A tyrosine flanked by leucines and a phenylalanine marks the helical binding site on our target, an HTH arsR-type domain-containing protein from Candidatus Woesearchaeota.

The target sequence is: MQMSAKQTPKQTLASARHSPRMLAAFYKALGDEQRLAILRQLAQQGEQCICDIAHSLGRDQSVAYRHIRMLEAAGLVLTRKDGPYLLCRIAPGAKKHLEEPPCLKASRRR

The starting minibinder, 81 residues long, is: SKKERKEFLKEQIKQAKKAFKNVSPEAVELLQKLLEVLESGDEKKKEEVVKEVKERAKEIAKKRHPFIARFLMELAEEVLQ

The predicted pose of the binder on its target:
Amino acid sequence: MQMSAKQTPKQTLASARHSPRMLAAFYKALGDEQRLAILRQLAQQGEQCICDIAHSLGRDQSVAYRHIRMLEAAGLVLTRKDGPYLLCRIAPGAKKHLEEPPCLKASRRR
Amino acid sequence: SKKERKEFLKEQIKQAKKAFKNVSPEAVELLQKLLEVLESGDEKKKEEVVKEVKERAKEIAKKRHPFIARFLMELAEEVLQ
Repeated sequence: MQMSAKQTPKQTLASARHSPRMLAAFYKALGDEQRLAILRQLAQQGEQCICDIAHSLGRDQSVAYRHIRMLEAAGLVLTRKDGPYLLCRIAPGAKKHLEEPPCLKASRRR
Repeated sequence: SKKERKEFLKEQIKQAKKAFKNVSPEAVELLQKLLEVLESGDEKKKEEVVKEVKERAKEIAKKRHPFIARFLMELAEEVLQ
């Protein structure tokens, strides 16, 4: 999962600094308690369908979907379809920041 | 240009402060420090503030906002450049 977004076009947190649109998407995505709760749920429970996310938030699926789109635009979440289900998970590169930020600990900017 | 990049960063910091106001007062404080040092133009002070922001962002990560902390660390590095 990590291969597509993080290895070449820098769709990680690091690449958000190099694009005005991506930087804004990033801080907007993190500026909401429900989106932070979604991130914690996905981190704790792994891949979830959007219906379970909506249920946990106490919101309908369209609201959950809007939150997921914002998290996806920020590179924090990936989605995939599995038949009729939309499955959501923490993007692999973003998962590293739940414990330590390893890839940007170098003293010098790259 | 360097002047355009500086104005862009200042605007992004202001917007990030608004975004984080109700989720992390600590993040708002650190963003304000970055804004002030950008406005001052003092290169030596930039290095000091960036180091402080990175160190304090580690505490934000421990409290439960690791993605906000990562944003702060990366933004601080952009300010340093």

Nothing here is measured in the lab: every structure is predicted, and every effect is judged by computation.

That tyrosine, Tyr27, is surrounded by Gln12, Gln15, Ala16, Ala19 and Phe20 from the binder's first helix and Phe71 from its fourth. Binder Phe67 occupies a neighbouring leucine-rich patch. Each mutant is made from, and compared with, the best design so far, which we call the template.

With Phe20 to Tyr and Arg70 to Tyr applied to the binder, predicted binding is greatly reduced. Phe20 normally lies against target Tyr27, Leu30 and Gly31, and Arg70 against His97. The mutant cannot be placed reliably. Burying a hydroxyl at position 20 may be costly, but either replacement could be responsible.

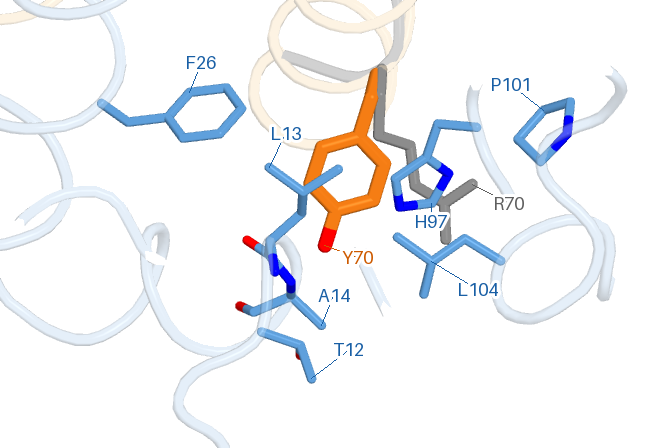
Arg70 to Tyr is overlaid on the template's pose near target Phe26 and His97, with the old side chain gray, the new one orange and target residues blue. Here and below, any dashes link polar atoms that lie close in one sampled model; a bond that most other predictions lack is treated as absent in the text.

Per the model, binding after Arg70 to Lys moves sharply downward. The side chain trades target His97 for Leu98, and the binder shifts. Since the charge is unchanged, the flat guanidinium group may be what is missed.

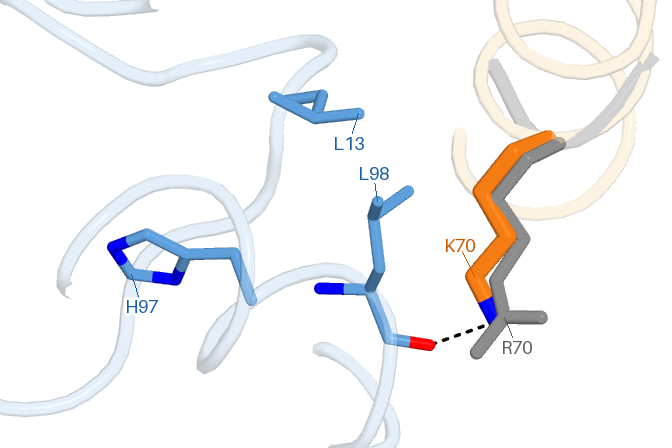
Arg70 to Lys is shown with target Leu13, His97 and Leu98.

The mutant combining Ala16 to Glu and Glu74 to Met is predicted to be a far worse binder than the template. Ala16 sits against target Tyr27 and Glu74 against Arg17, but no dependable pose emerges once they are replaced. Crowding the tyrosine with a carboxylate and losing a favourable charge pairing are both plausible causes.

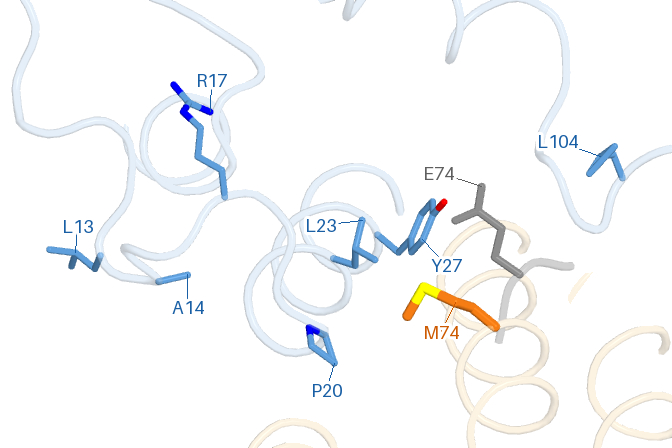
Glu74 to Met is shown with target Arg17, Pro20 and Leu23.

With Arg70 to Trp, computed binding is enhanced. Where arginine rests only on target His97, tryptophan also reaches Arg17, Phe26 and Ala94, and hydrogen-bonds to His97. The broad indole probably bridges these surfaces as a slender side chain cannot. This mutant becomes the template.

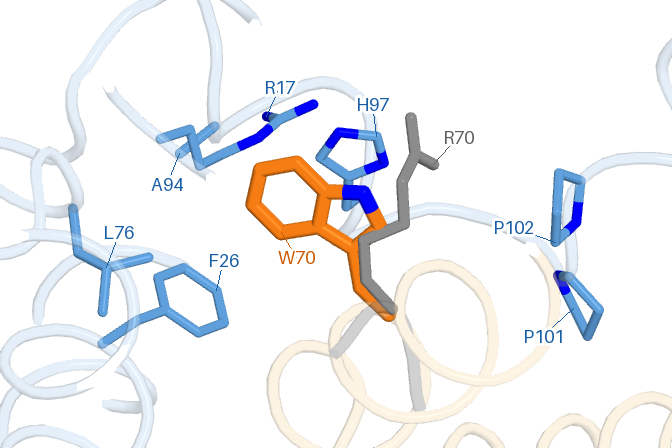
Arg70 to Trp appears among target Arg17, Phe26, Ala94 and His97.

After His65 to Asn and Ile68 to Leu, modelled binding falls steeply. Loop residue His65 only grazes target Leu36, and asparagine gains a hydrogen bond to that residue's backbone. However, Leu68 gives up isoleucine's hold on target Leu30 and Leu36, the binder moves, and its Phe67 leaves Leu30. The new bond apparently cannot repay the lost packing.

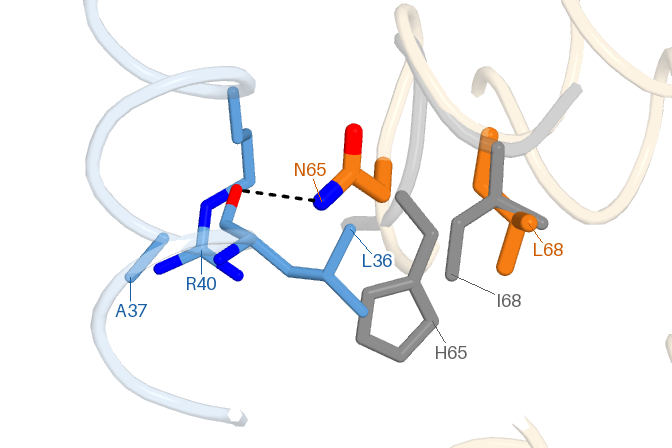
His65 to Asn and Ile68 to Leu are shown with target Leu36, Ala37 and Arg40.

The mutant carrying Arg64 to Tyr and Leu75 to Ile is expected to be a better binder than the template. Position 64, in the third helix, keeps its backbone hydrogen bond with target Arg40 while shedding a positive charge beside it. Ile75 brushes target Leu23, where leucine has no lasting contact. Elsewhere, binder His65 settles onto Leu36 and Leu39 and Phe67 reaches His97, although Trp70 loses its hydrogen bond. Relief of repulsion is a reasonable explanation, but the two effects cannot be separated. Both replacements join the template.

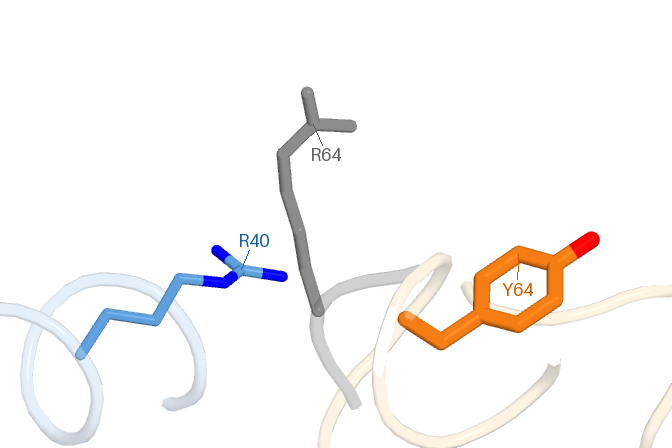
Arg64 to Tyr is shown beside target Arg40.

With Lys62 to Pro and Phe67 to Leu, predicted binding is reduced. Phe67 touches target Leu30, Leu39, Leu76, Ala94, His97 and Leu98; leucine, in a shifted pose, keeps only Leu30, His97 and Leu98. Position 62 loses a glancing contact with target Glu100. Leucine probably underfills the patch, and proline may also disturb the third helix.

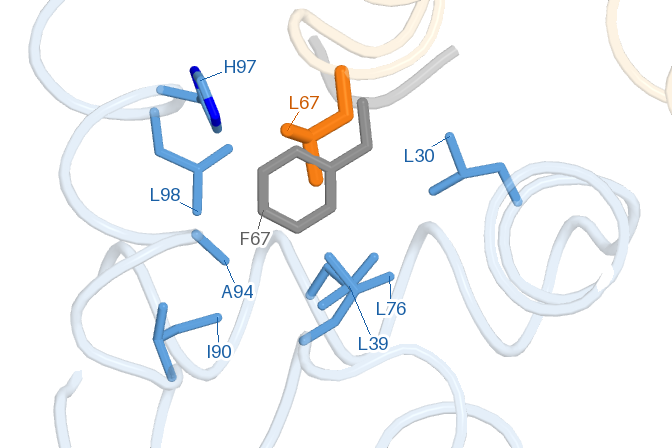
Phe67 to Leu appears among target Leu30, Leu39, Leu76 and Leu98.

Per the model, Glu4 to Ser with Trp70 to Arg sends binding far downward. Neither residue at position 4 engages the target steadily. Arginine merely skims target Leu13 and His97, where the indole covers Phe26, Ala94 and His97, making position 70 the likelier cause.

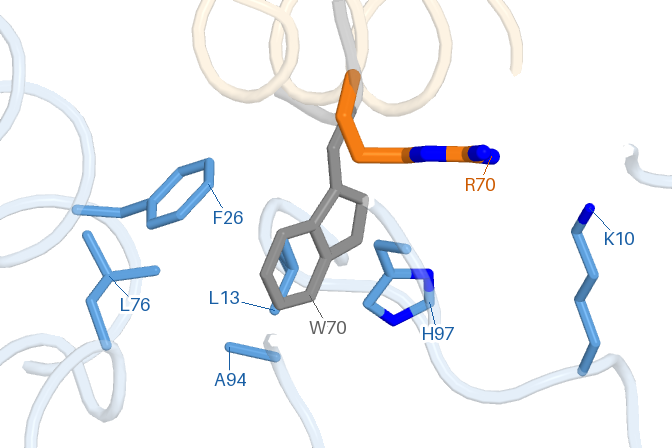
Trp70 to Arg is shown with target Leu13, Phe26, Ala94 and His97.

The Val23 to Asp mutant is computed to be a much poorer binder than the template. This loop valine nestles against target Gly31, Asp32, Glu33 and Leu36, whereas the mutant finds no convincing pose. Aspartate presumably sacrifices nonpolar contact while bringing negative charge up to two acidic residues.

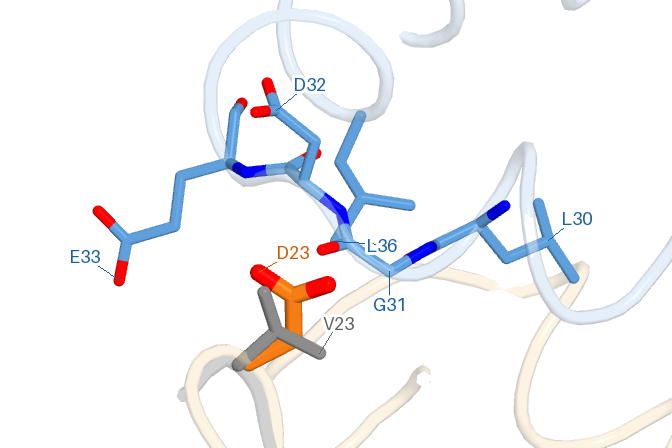
Val23 to Asp is overlaid on the template's pose beside target Gly31, Asp32, Glu33 and Leu36.

With Glu74 to Gln, binding is expected to weaken. In this template, neither side chain holds a steady target contact. Binder Trp70 regains its hydrogen bond to His97 but leaves Ala94, so the effect may be indirect; the contacts do not settle it.

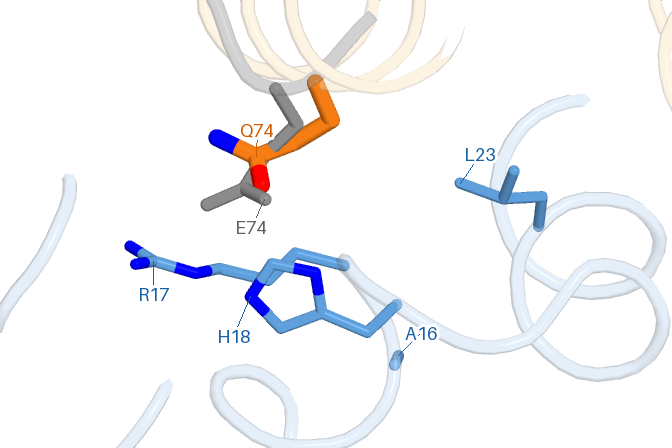
Glu74 to Gln is shown with target Arg17, His18 and Leu23.

After Lys62 to Tyr, modelled binding drops sharply. The faint contact with target Glu100 disappears, and binder Val23 slips off Glu33 and Leu36, although Trp70 again bonds to His97. Loosening of that loop may contribute, but the local contacts hardly explain so large a loss.

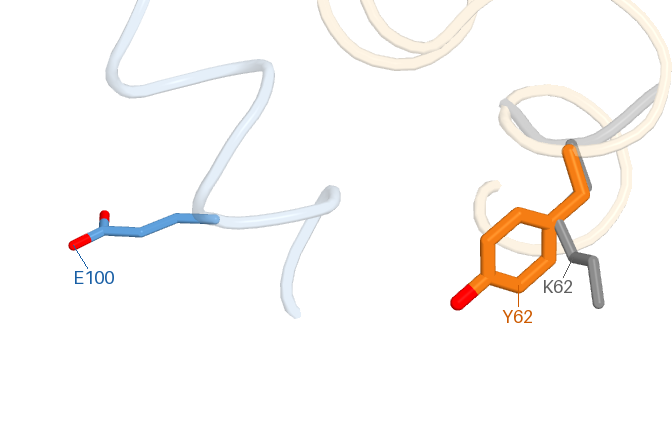
Lys62 to Tyr is shown with target Glu100.

Tyr64 to Ala with Phe67 to Trp gives what is predicted to be a far worse binder. Ala64 touches target Arg40 but lacks the backbone hydrogen bond. Trp67 retains the target leucines, reaches Ile90 and bonds to the backbone of Ala94. Yet the binder shifts, losing the packing of its Gln12 on Tyr27, Phe20 on Gly31 and His65 on Leu39. The larger ring may lever the rest of the interface out of place, though the alanine could share the blame.

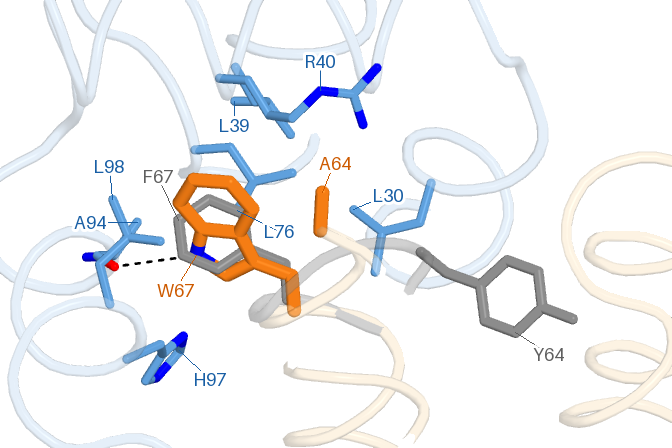
Phe67 to Trp and Tyr64 to Ala appear with target Leu30, Leu39, Arg40 and Ala94.

With Arg5 to Tyr, computed binding is roughly maintained. Neither residue makes a persistent target contact, which probably explains the tolerance. The template keeps its arginine.

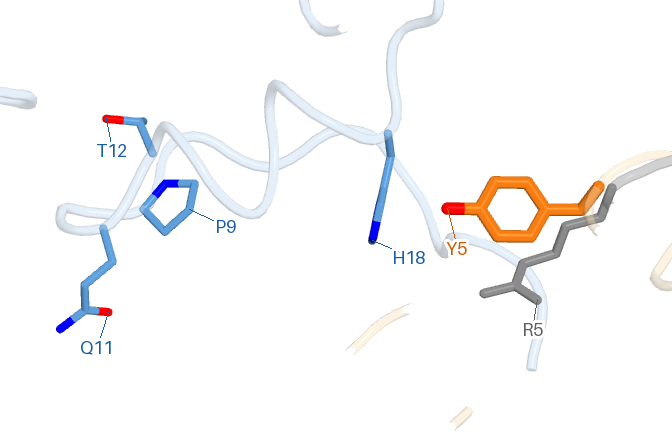
Arg5 to Tyr is shown with target Pro9, Gln11, Thr12 and His18.

Per the model, binding after Trp70 to Arg alone falls steeply. The indole that lies against target Phe26, Ala94 and His97 is gone, and the binder's placement becomes uncertain. This reversal is therefore damaging even without the replacement at position 4.

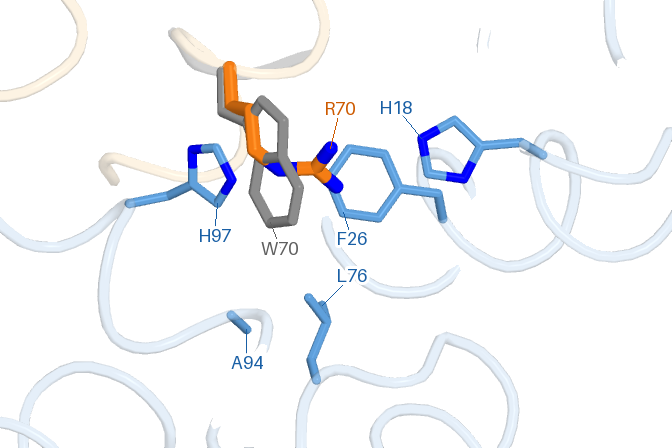
Trp70 to Arg is overlaid on the template's pose near target Phe26, Ala94 and His97.

The mutant with Gln12 to Ser and His65 to Asn is expected to bind far less well than the template. Gln12 lies across target Leu23 and Tyr27 and hydrogen-bonds to the tyrosine; serine scarcely reaches either. Asn65 holds target Leu36 and bonds to its backbone but gives up Leu39, while binder Trp70 leaves Ala94. Both new side chains may simply be too small.

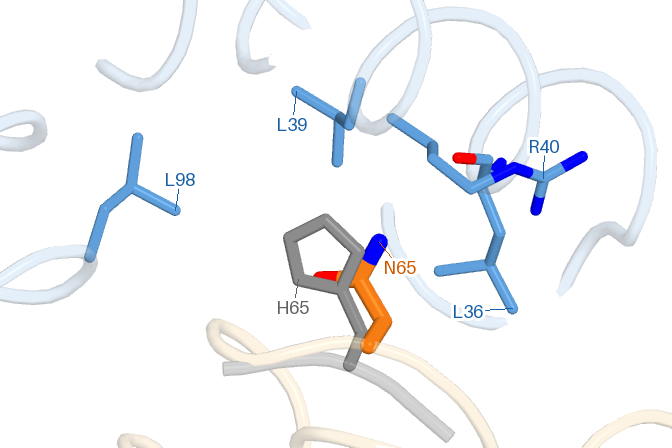
His65 to Asn is shown with target Leu36, Leu39 and Arg40.

With Lys58 to Tyr, predicted binding is greatly reduced. Lysine lightly touches target Glu100, whereas tyrosine leans on Pro102 and Cys103. The binder repositions, its Phe20 leaving Tyr27 and Gly31 and its Val23 leaving Glu33. Peripheral contacts seem to come at the expense of central ones.

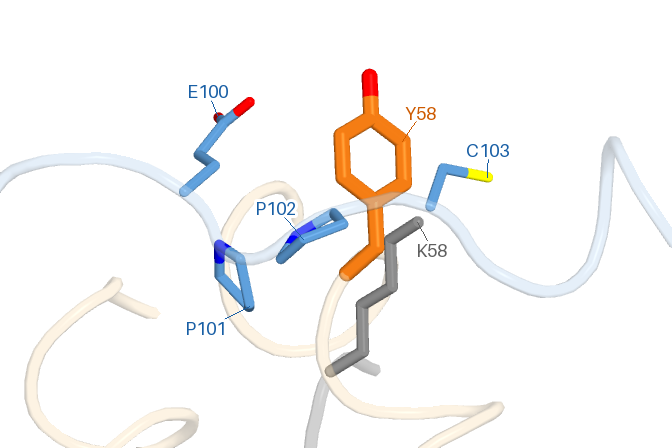
Lys58 to Tyr appears beside target Glu100, Pro101, Pro102 and Cys103.

After Glu4 to Gly and Phe71 to Val, modelled binding moves downward. Position 4 stays out of contact. Phe71 spans target Leu23, Phe26 and Tyr27, but valine misses Leu23, and in the altered pose binder Phe20 loses Tyr27 and Gly31. The missing ring is a likely cause, although glycine could also loosen the first helix.

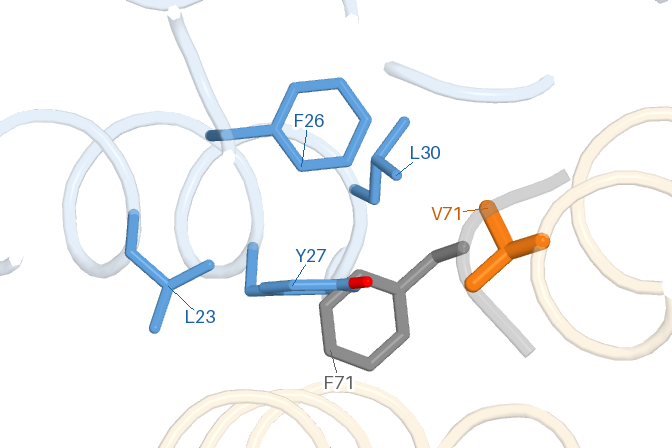
Phe71 to Val is shown with target Leu23, Phe26, Tyr27 and Leu30.

The best design overall carries Arg70 to Trp, Arg64 to Tyr and Leu75 to Ile. It has a confidently modelled interface and is predicted to bind far better than the starting design.

Its sequence is: SKKERKEFLKEQIKQAKKAFKNVSPEAVELLQKLLEVLESGDEKKKEEVVKEVKERAKEIAKKYHPFIAWFLMEIAEEVLQ

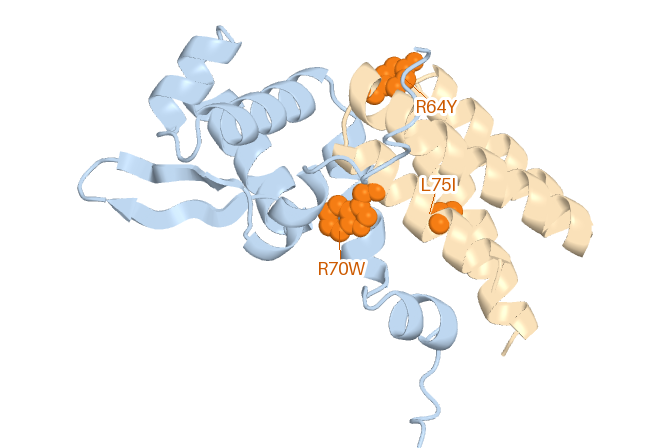
The whole final complex shows the target in pale blue and the binder in pale orange, with Tyr64, Trp70 and Ile75 as orange spheres.

For this target, the predictions favor a well-fitted aromatic face on the binder's fourth helix: Trp70 across target Phe26, Ala94 and His97, Phe67 in the leucine-rich patch, and Phe71 against Leu23, Phe26 and Tyr27. Around it, they favor binder Gln12 and Phe20 on Tyr27, a small nonpolar Val23 beside Asp32 and Glu33, His65 and Ile68 against Leu36, and an uncharged Tyr64 near Arg40, tested only together with Ile75. Among these positions, the evidence is cleanest for 70 and 23, as the others rest on paired replacements.

The predictions argue against placing like charges together, putting a flexible basic residue at position 70, and shrinking or enlarging the central side chains. They also disfavor tyrosine in place of binder Lys58 or Lys62, and glutamine in place of Glu74. In these models, an extra hydrogen bond or peripheral contact does not make up for disturbed packing on target Tyr27, Leu30 and Leu36.